# Reading an antibody interface with a bacterial transcriptional regulator

The target is a bacterial transcriptional regulator, possibly just one domain of it: MFTIDDLYFSNVPRKLACARSIYEKAGATLLDMPGMREKLSHITLLASRLQEQMAAMGMFSLCTACGEKNGGGCCSAFMANETDAVQLLLNLLLGIEIKPQRDDLLECCYLGSHGCIFRVKPIFCLNYNCHHILKNAEKKIIRDLELCASAVLQEQTIVENLLLEQVVAR

The starting binder is an antibody Fv with heavy-chain and light-chain variable domains: VH: EVQLQQSGTVLARPGASVKMSCKASGYNFTKLAIHWVKQRPGQGLEWIGTIDPKKGVTSYNQKFKGKAKLTAVTSASTAYMEVSSLTNEDSAVYYCTRRKEEDGKLKVYWGQGTSVTVSS VL: DVLMTQTPLSLPVSLGDQASISCRSSQSLIDFVDENQLEWYLQKPGQSPKLLIYKASNRASGVPDRFSGSGSGTDFTLKISRVEAEDLGVYYCFQTRTVYTFGGGTKLEIK

Modelled complex:
Amino acid sequence: MFTIDDLYFSNVPRKLACARSIYEKAGATLLDMPGMREKLSHITLLASRLQEQMAAMGMFSLCTACGEKNGGGCCSAFMANETDAVQLLLNLLLGIEIKPQRDDLLECCYLGSHGCIFRVKPIFCLNYNCHHILKNAEKKIIRDLELCASAVLQEQTIVENLLLEQVVAR
Amino acid sequence: EVQLQQSGTVLARPGASVKMSCKASGYNFTKLAIHWVKQRPGQGLEWIGTIDPKKGVTSYNQKFKGKAKLTAVTSASTAYMEVSSLTNEDSAVYYCTRRKEEDGKLKVYWGQGTSVTVSS
Amino acid sequence: DVLMTQTPLSLPVSLGDQASISCRSSQSLIDFVDENQLEWYLQKPGQSPKLLIYKASNRASGVPDRFSGSGSGTDFTLKISRVEAEDLGVYYCFQTRTVYTFGGGTKLEIK
């Protein structure tokens, strides 16, 4: 059992340790919850649709270039701190190995050399439109991206609530 | 400077409800939980519950489920606690508090307390 | 719920004495990173509680070194090496491992 402070208001190392502890102790049980595997399959499909839209917009090249910048691009240490332990747990349940990619304190520690390591982006990041996209993409393309992100966000919120029922100390 | 400013003294009748406030300043209200604590006159401290002010996620001491209700209004940087079906046992000072680890050290800030007296 | 038991309920002392207060929990307070989620607070009359010790043994900012915390798991001790008049009041242990719980309090008072 874990506290609201552990899940949402601790530092990055503690949040990651919290998520790993839940995964190690209860991962199989969480996967076997009624409806959980179906929800995880659905969010994977939605994340793939989002990735297809991002690929069509050339976003992976932009994210790679940002990840190679000294000091990073739009992903910052602030963005890593906004990631909660429940979102980390979601990605662990999806089979993602989560290891910090850098320790420079300037950019997001989950931003790798080829972009973000997460299969499903944290909620804060799903609500963020990159400046490069806003400046250069057509309005229809931005709207389509936002629809894909919104679908992931909605399903991610449902999964978060199911996980909280099992992991929050009363 | 971090401050938690609590609402003033309440005199209430048995069976009524009271809603008290805790206004935060000097930090980003959405970034830290707010905890509530009860202390009856001459008695010890009891933790009531915790709220995530952004998501509204709550955790209660089992003793206070159904008795206390925690809410928050982020635009006002204010947390609220409503205590219902008041009895003499609800006469107490109620504190809000916020906790944060800064540079490896825990810092805890307390409001000044709200005194509630339920008339017999 | 985690039950926190403090002893003694009242601790009469003379100024300059050493004082020792015990806190026991009904379950281990060691968390997922092997840290004890146990705190000590002092409350003086008419004041909000003040943090003294966190993680069982770490002194909070501004707390004199005559205060020390020790113990692990379920058994914890607060010691005051030389009691001063400003140390009088009620001491509480507090667990933050799960569904936060205070101990019943120990009143430190002059003989």
């Amino acid at each position: 059992m874990f506290t609201i402070d552990d899940l949402y208001f601790s530092n990055v190392p503690r949040k990651l340790a919290c998520a790993r502890s839940i995964y190690e102790k209860a991962g199989a049980t969480l996967l076997d919850m009624p409806g959980m595997r179906e929800k995880l399959s659905h969010i994977t499909l939605l994340a793939s649709r989002l990735q297809e839209q991002m690929a069509a917009m050339g976003m992976f090249s932009l994210c790679t270039a940002c990840g190679e910048k000294n000091g990073g691009g739009c992903c910052s240490a602030f963005m890593a701190n906004e990631t909660d332990a429940v979102q980390l747990l979601l990605n662990l349940l999806l089979g993602i190995e989560i290891k910090p990619q850098r320790d420079d304190l300037l950019e997001c520690c989950y931003l790798g050399s080829h972009g973000c390591i997460f299969r499903v982006k944290p909620i804060f990041c799903l609500n963020y439109n990159c400046h490069h996209i806003l400046k250069n993409a057509e309005k229809k393309i931005i709207r389509d991206l936002e629809l894909c992100a919104s679908a992931v966000l909605q399903e991610q919120t449902i999964v978060e609530n199911l996980l909280l029922e099992q992991v929050v100390a009363r | 400077e971090v401050q938690l400013q609590q609402s003033g003294t309440v005199l209430a009748r048995p069976g009524a409800s009271v809603k008290m406030s805790c206004k935060a300043s000097g930090y980003n209200f959405t970034k830290l939980a707010i905890h509530w604590v009860k202390q009856r006159p001459g008695q010890g401290l009891e933790w009531i519950g915790t709220i995530d002010p952004k998501k509204g996620v709550t955790s209660y001491n089992q003793k206070f489920k159904g008795k206390a209700k925690l809410t928050a209004v982020t635009s006002a940087s204010t947390a609220y606690m409503e205590v219902s079906s008041l009895t003499n046992e609800d006469s107490a000072v109620y504190y809000c508090t916020r906790r944060k680890e800064e540079d490896g050290k825990l810092k805890v800030y307390w409001g000044q307390g709200t005194s509630v007296t339920v008339s017999s | 719920d985690v039950l926190m038991t403090q002893t003694p309920l009242s601790l009469p002392v003379s100024l300059g004495d050493q004082a020792s207060i015990s806190c026991r929990s009904s379950q281990s307070l060691i968390d997922f990173v092997d840290e004890n989620q146990l705190e000590w607070y002092l409350q003086k009359p008419g004041q909000s509680p003040k943090l003294l010790i966190y993680k069982a043994s770490n002194r909070a900012s501004g707390v004199p070194d005559r205060f020390s915390g020790s113990g692990s798991g379920t058994d914890f001790t607060l010691k005051i090496s030389r009691v001063e008049a400003e140390d009088l009041g009620v001491y509480y242990c507090f667990q933050t491992r799960t569904v936060y719980t205070f101990g019943g309090g120990t009143k430190l008072e002059i003989k």

The site centres on the target's N-terminal stretch, including Phe2, Thr3, Ile4, Asp5, Tyr8 and Phe9, with Arg14 and its helix alongside. Glu82, Glu160, Leu164 and the C-terminal tail around Ala169 complete it. Numbering runs sequentially along each chain, without an antibody numbering scheme.

All structures and binding outcomes here are computational estimates, and none has been measured. Each variant is built on and compared with the baseline, meaning the best design up to that point.

## 1. Light-chain Val99→Leu

The first replacement is light-chain Val99→Leu, and predicted binding worsens sharply. Val99, in CDR-L3, rests against target Ala169, whereas the leucine variant yields no reliable model of the complex. Leucine is just as hydrophobic but longer and differently branched, so shape may matter beside the target's tail. Valine stays.

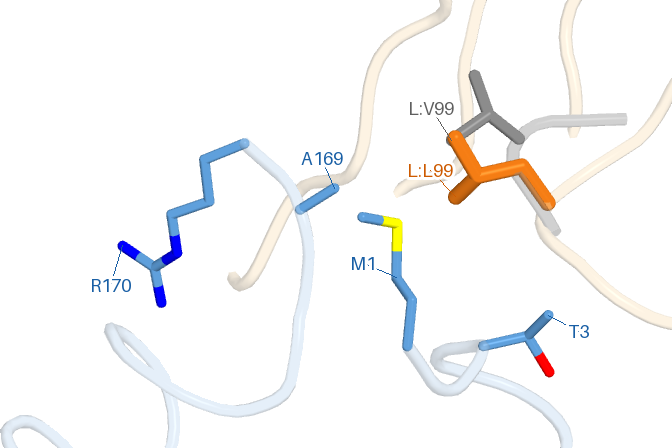
Light-chain Val99→Leu near target Met1, Thr3, Ala169 and Arg170, with the old side chain gray, the new one orange and target residues blue. Throughout, dashed lines are the polar contacts of just the one model drawn; the text goes by what most predictions agree on, which may be fewer bonds.

## 2. Heavy-chain Ser59→Trp

The predicted affinity of the heavy-chain Ser59→Trp variant comes out far behind the baseline. This CDR-H2 serine touches target Ile4 and hydrogen-bonds to the backbone of Ala169. With tryptophan, the antibody cannot be placed with confidence. Losing the hydroxyl and adding a bulky ring system are both plausible causes, and serine is kept.

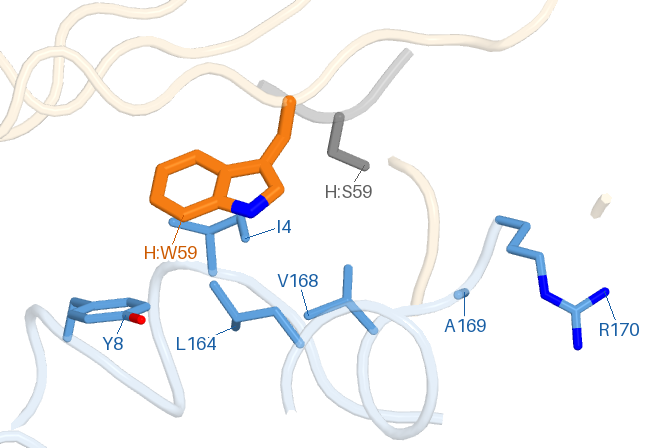
Heavy-chain Ser59→Trp with target Ile4, Tyr8, Leu164 and Val168 through Arg170.

## 3. Heavy-chain Ser59→Phe

As for heavy-chain Ser59→Phe, it is predicted to bind much more loosely. Again, no dependable pose takes the place of serine's contacts with target Ile4 and Ala169. Phenylalanine is smaller than tryptophan but still large, and its side chain cannot donate a hydrogen bond. Together the variants suggest a tight spot suited to a small polar residue, so Ser59 remains.

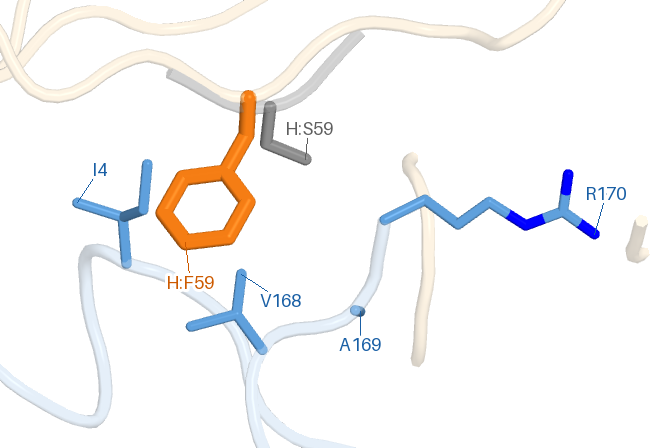
Heavy-chain Ser59→Phe, overlaid on the earlier pose, beside target Ile4 and Val168 through Arg170.

## 4. Light-chain Tyr100→Phe

With light-chain Tyr100→Phe, expected affinity is badly compromised. The CDR-L3 tyrosine lies against target Thr3 and hydrogen-bonds to Asp5, while the variant's binding mode is uncertain. Only the hydroxyl is removed, which points to that hydrogen bond as important. A carboxylate in an interface generally needs donors to make up for the water it loses. Tyrosine is retained.

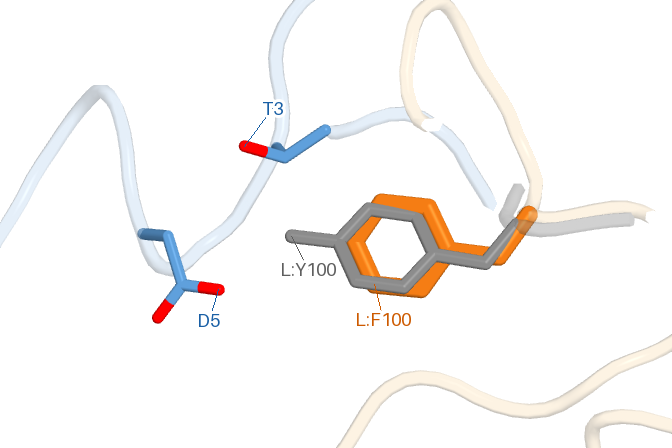
Light-chain Tyr100→Phe, superimposed on the earlier pose, with target Thr3 and Asp5.

## 5. Heavy-chain Lys54→Tyr and light-chain Asp31→Asn

Relative to the baseline, heavy-chain Lys54→Tyr with light-chain Asp31→Asn makes a far poorer predicted binder. Lys54 in CDR-H2 has no consistent target contact, but Asp31 in CDR-L1 forms a salt bridge with target Arg14. The variant gives no trustworthy pose. Neutralizing the aspartate is a natural suspect, although the new tyrosine could also be responsible. Neither replacement is kept.

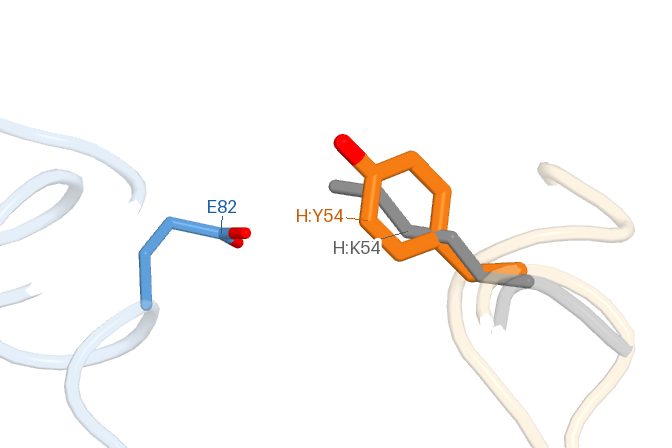
Heavy-chain Lys54→Tyr, laid onto the earlier pose, with target Glu82.

## 6. Light-chain Phe32→Asn

Here the replacement is light-chain Phe32→Asn, and modelled binding deteriorates greatly. This CDR-L1 ring nestles among target Phe2, Asp6, Arg14, Ala17 and Cys18, spanning the N-terminus and the neighbouring helix. The asparagine variant has no well-defined placement. A small polar amide probably cannot fill the same space or supply the same nonpolar surface, and phenylalanine stays.

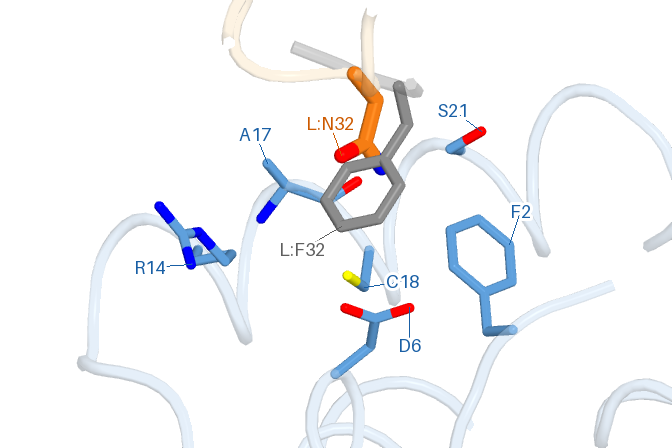
Light-chain Phe32→Asn among target Phe2, Asp6, Arg14, Ala17, Cys18 and Ser21.

## 7. Light-chain Asp31→Ser and Phe32→Asn

The computed affinity of light-chain Asp31→Ser plus Phe32→Asn falls well short of the baseline. The pair removes both the charge facing target Arg14 and the ring beside it, and no convincing complex emerges. Since Phe32→Asn already does great damage alone, we learn only that Ser31 does not rescue it. Both are dropped.

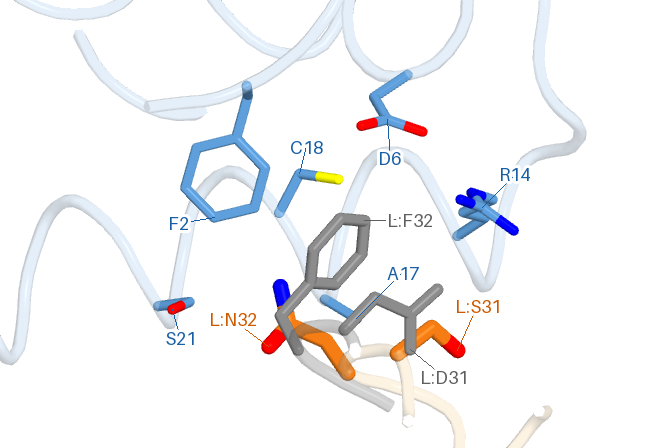
Light-chain Asp31→Ser and Phe32→Asn with target Phe2, Asp6, Arg14, Ala17, Cys18 and Ser21.

## 8. Heavy-chain Ala33→Trp

Heavy-chain Ala33→Trp is expected to hold the target much more loosely. The alanine's methyl group, in CDR-H1, meets target Phe9, and the tryptophan variant cannot be positioned reliably. An aromatic partner for Phe9 sounds attractive, but if a methyl already reaches the ring, there is probably little room for an indole. Alanine remains.

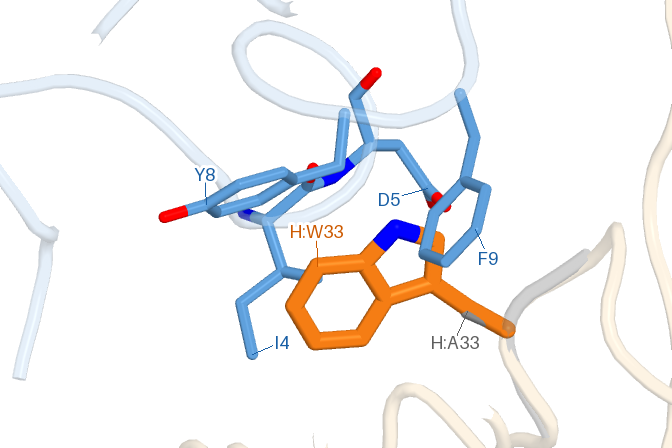
Heavy-chain Ala33→Trp, overlaid on the earlier pose, near target Ile4, Asp5, Tyr8 and Phe9.

## 9. Heavy-chain Lys31→Arg and Ala33→Ile

For heavy-chain Lys31→Arg with Ala33→Ile, predicted affinity is severely reduced. In the baseline, Lys31 makes a salt bridge with target Glu82 and Ala33 touches Phe9. The variant's pose is unresolved. Arginine preserves the charge, and crowding by isoleucine would fit the tryptophan result, but the two effects cannot be separated. Neither goes forward.

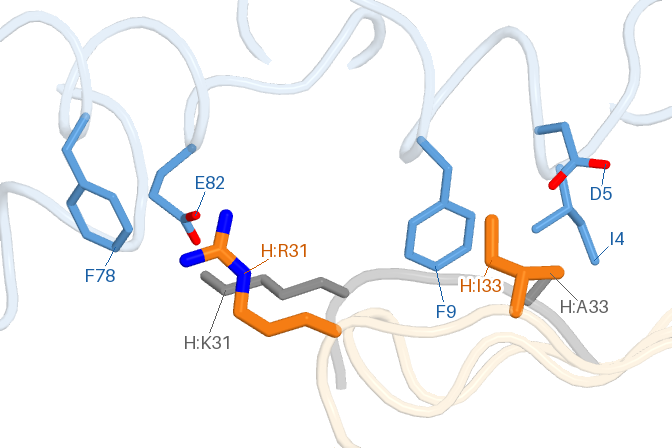
Heavy-chain Lys31→Arg and Ala33→Ile, placed on the earlier pose, with target Ile4, Asp5, Phe9, Phe78 and Glu82.

## 10. Light-chain Asn58→Ser and Thr98→Ser

Against the baseline, light-chain Asn58→Ser with Thr98→Ser makes a better predicted binder. Position 58, in CDR-L2, has no persistent target contact with either residue. In CDR-L3, Thr98 only grazes target Met1, Thr3 and Ala169, whereas Ser98 hydrogen-bonds to the Met1 backbone. Light-chain Phe32 also picks up a contact with target Ser21.

Shedding threonine's methyl may let the hydroxyl find a better orientation, though neither replacement is tested alone. Both enter the new baseline.

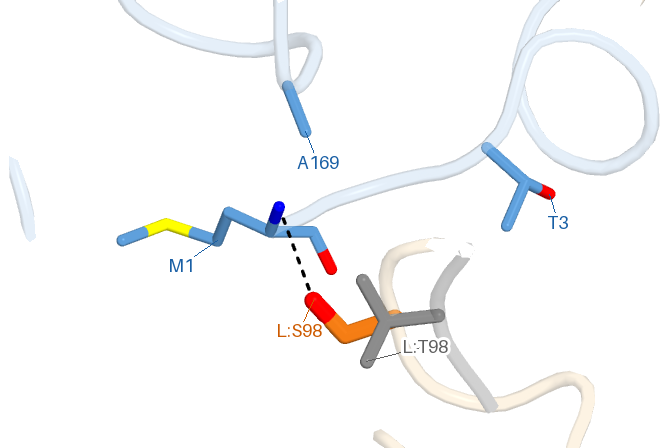
Light-chain Thr98→Ser beside target Met1, Thr3 and Ala169.

## 11. Light-chain Phe32→Leu

The next replacement is light-chain Phe32→Leu, and predicted binding drops steeply. The ring's contacts now run from target Phe2 to Ser21, and leucine leaves the docking uncertain. With asparagine and leucine both faring badly, polarity alone is an inadequate explanation. The pocket seems to need the size and flat shape of the ring, so phenylalanine is retained.

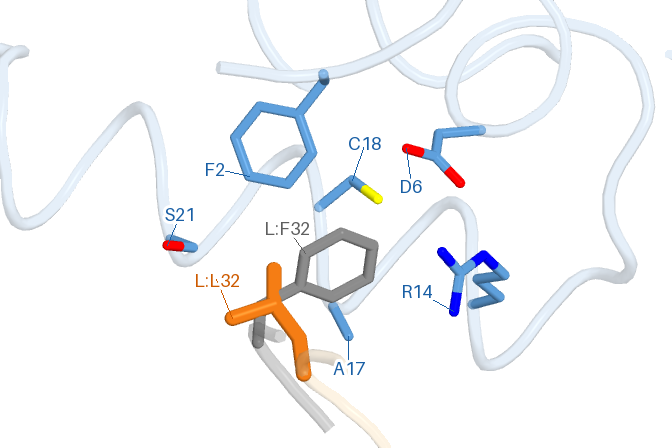
Light-chain Phe32→Leu surrounded by target Phe2, Asp6, Arg14, Ala17, Cys18 and Ser21.

## 12. Light-chain Asp31→Ser and Phe32→Tyr

The modelled affinity of light-chain Asp31→Ser plus Phe32→Tyr trails the baseline by a wide margin. Tyrosine keeps a ring for the pocket, but serine cannot form the salt bridge to target Arg14, and no credible pose results. The lost charge, the added hydroxyl or both could be at fault, leaving tyrosine's own suitability open. The baseline is unchanged.

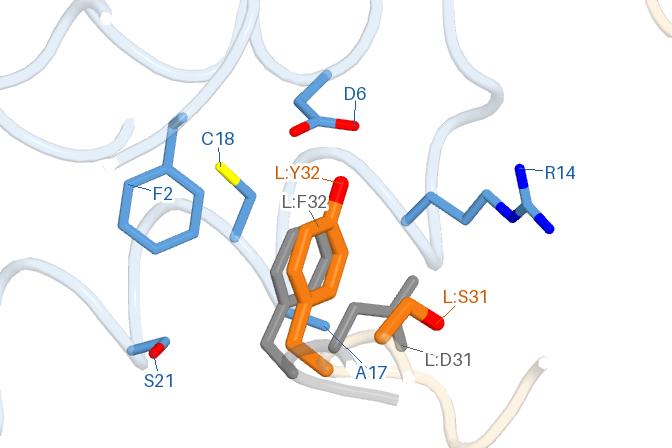
Light-chain Asp31→Ser and Phe32→Tyr against target Phe2, Asp6, Arg14, Ala17, Cys18 and Ser21.

## 13. Heavy-chain Lys55→Leu

Turning to heavy-chain Lys55→Leu, the prediction is much looser binding. This CDR-H2 lysine lies along target Tyr8 and forms a salt bridge with Glu160, while the leucine variant lacks a dependable pose. Leucine offers nonpolar surface but neither the reach nor the charge, which suggests that hydrophobic contact is not enough here. Lysine stays.

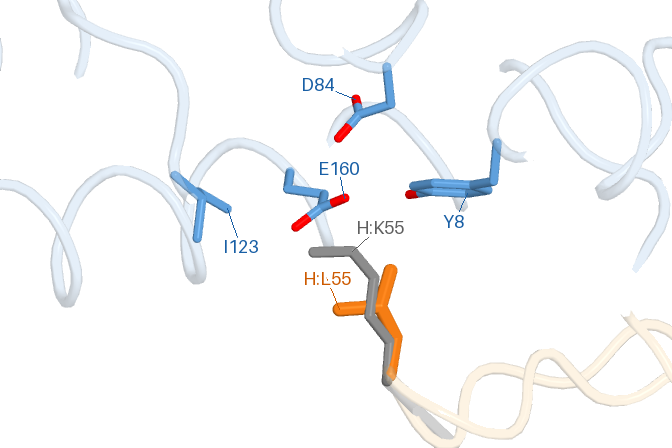
Heavy-chain Lys55→Leu, superimposed on the earlier pose, with target Tyr8, Asp84, Ile123 and Glu160.

## 14. Heavy-chain Leu32→Ala

With heavy-chain Leu32→Ala, expected affinity is improved. This CDR-H1 position only brushes target Phe9, both before and after, so the contacts do not explain the gain. An effect on the loop between Lys31 and Ala33 is possible but speculative. Ala32 joins the baseline.

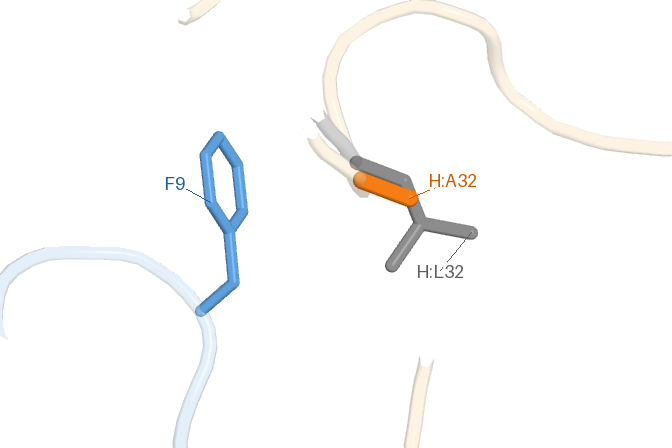
Heavy-chain Leu32→Ala next to target Phe9.

## 15. Heavy-chain Asp52→His

Compared with the baseline, heavy-chain Asp52→His gives a stronger predicted binder. The CDR-H2 aspartate contacts target Phe9, whereas histidine contacts both Tyr8 and Phe9. An imidazole ring plausibly suits this aromatic surface better than a carboxylate, which is costly to strip of water. His52 is carried forward.

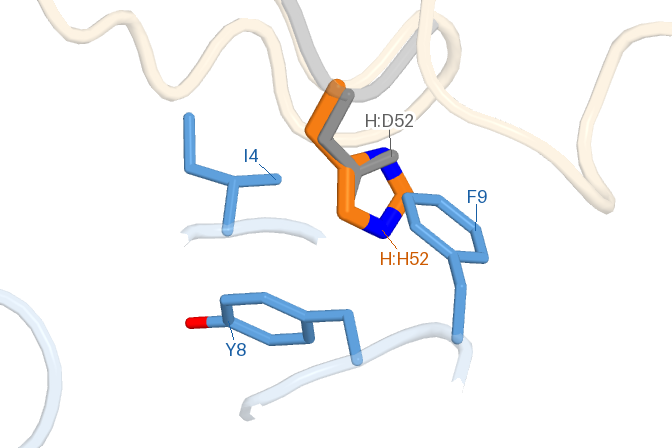
Heavy-chain Asp52→His with target Ile4, Tyr8 and Phe9.

## 16. Heavy-chain Val57→Ser

The predicted affinity of the heavy-chain Val57→Ser variant comes out behind the baseline. In CDR-H2, valine fits against target Ile4 and Leu164, which serine hardly reaches. Heavy-chain Ser59 also loses its Ile4 contact, and heavy-chain Tyr60 loses a backbone-to-backbone hydrogen bond with target Ala169.

Heavy-chain Lys55 gains packing against target Glu160, but that evidently does not compensate. Valine appears both to cover a hydrophobic patch and to help seat its neighbours, and it is kept.

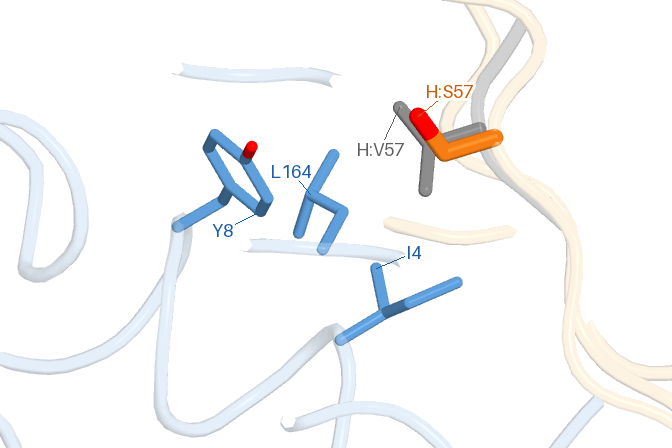
Heavy-chain Val57→Ser near target Ile4, Tyr8 and Leu164.

## 17. Heavy-chain His52→Ser

Heavy-chain His52→Ser is modelled as binding more loosely. Serine keeps the contact with target Phe9 but loses Tyr8, the same pattern aspartate shows. Because serine is uncharged, histidine's advantage probably involves reaching both rings, beyond simply removing a negative charge. Histidine stays.

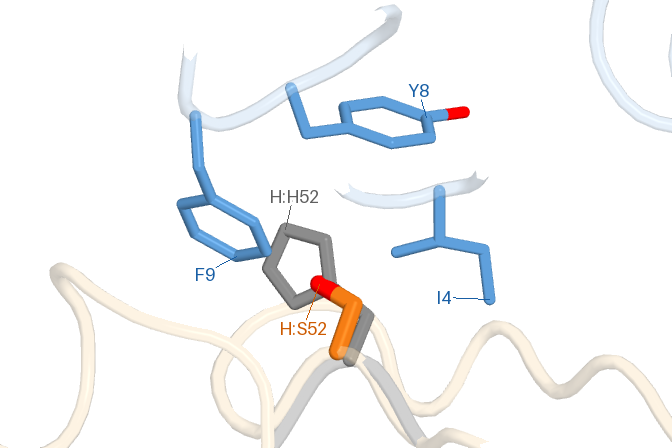
Heavy-chain His52→Ser beside target Ile4, Tyr8 and Phe9.

## The resulting design

The best design overall is variant 15, carrying light-chain Asn58→Ser and Thr98→Ser with heavy-chain Leu32→Ala and Asp52→His. Its interface is modelled with confidence, and its predicted binding is far better than the starting antibody's.

Its sequence is: VH: EVQLQQSGTVLARPGASVKMSCKASGYNFTKAAIHWVKQRPGQGLEWIGTIHPKKGVTSYNQKFKGKAKLTAVTSASTAYMEVSSLTNEDSAVYYCTRRKEEDGKLKVYWGQGTSVTVSS VL: DVLMTQTPLSLPVSLGDQASISCRSSQSLIDFVDENQLEWYLQKPGQSPKLLIYKASSRASGVPDRFSGSGSGTDFTLKISRVEAEDLGVYYCFQTRSVYTFGGGTKLEIK

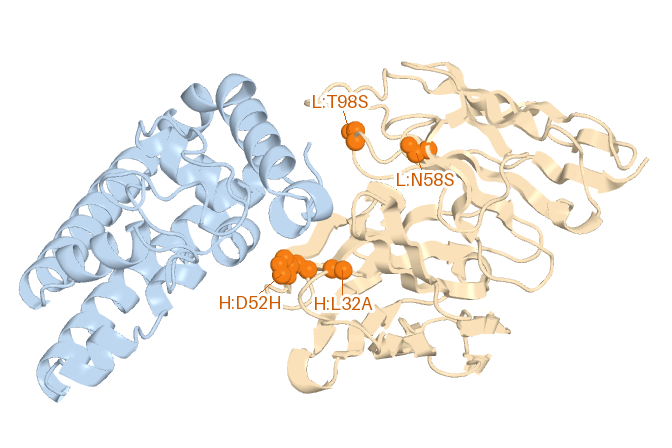
The whole final complex, with the target pale blue, the binder pale orange and side chains that differ from the start as orange spheres.

## What this target wants from a binder

The predictions favor closely fitted nonpolar and aromatic contacts. These are light-chain Phe32 between target Phe2 and the Arg14 helix, heavy-chain His52 across Tyr8 and Phe9, and heavy-chain Val57 against Ile4 and Leu164. Smaller side chains fare worse at each.

They also favor keeping polar partners in place: light-chain Tyr100 for target Asp5, heavy-chain Lys55 for Glu160, and heavy-chain Ser59 for the Ala169 backbone. The salt bridges from light-chain Asp31 to target Arg14 and heavy-chain Lys31 to Glu82 look worth preserving, although neither residue is replaced alone. Light-chain Ser98 is promising with the same caveat, and alanine is preferred to leucine at heavy-chain 32.

Other contacts in the final model go untested. Heavy-chain His35 hydrogen-bonds to target Asp5, heavy-chain Thr50 touches Ile4, heavy-chain Lys65 engages Arg170, and light-chain Glu35 pairs with Arg14. Light-chain Arg97 sits near target Lys25, a possible repulsion.

The predictions argue against extra bulk at heavy-chain 33 and 59 or light-chain 99, and against swapping away a hydroxyl or charge that already has a partner. Even conservative-looking replacements, such as valine to leucine or tyrosine to phenylalanine, can carry a large predicted cost at this site.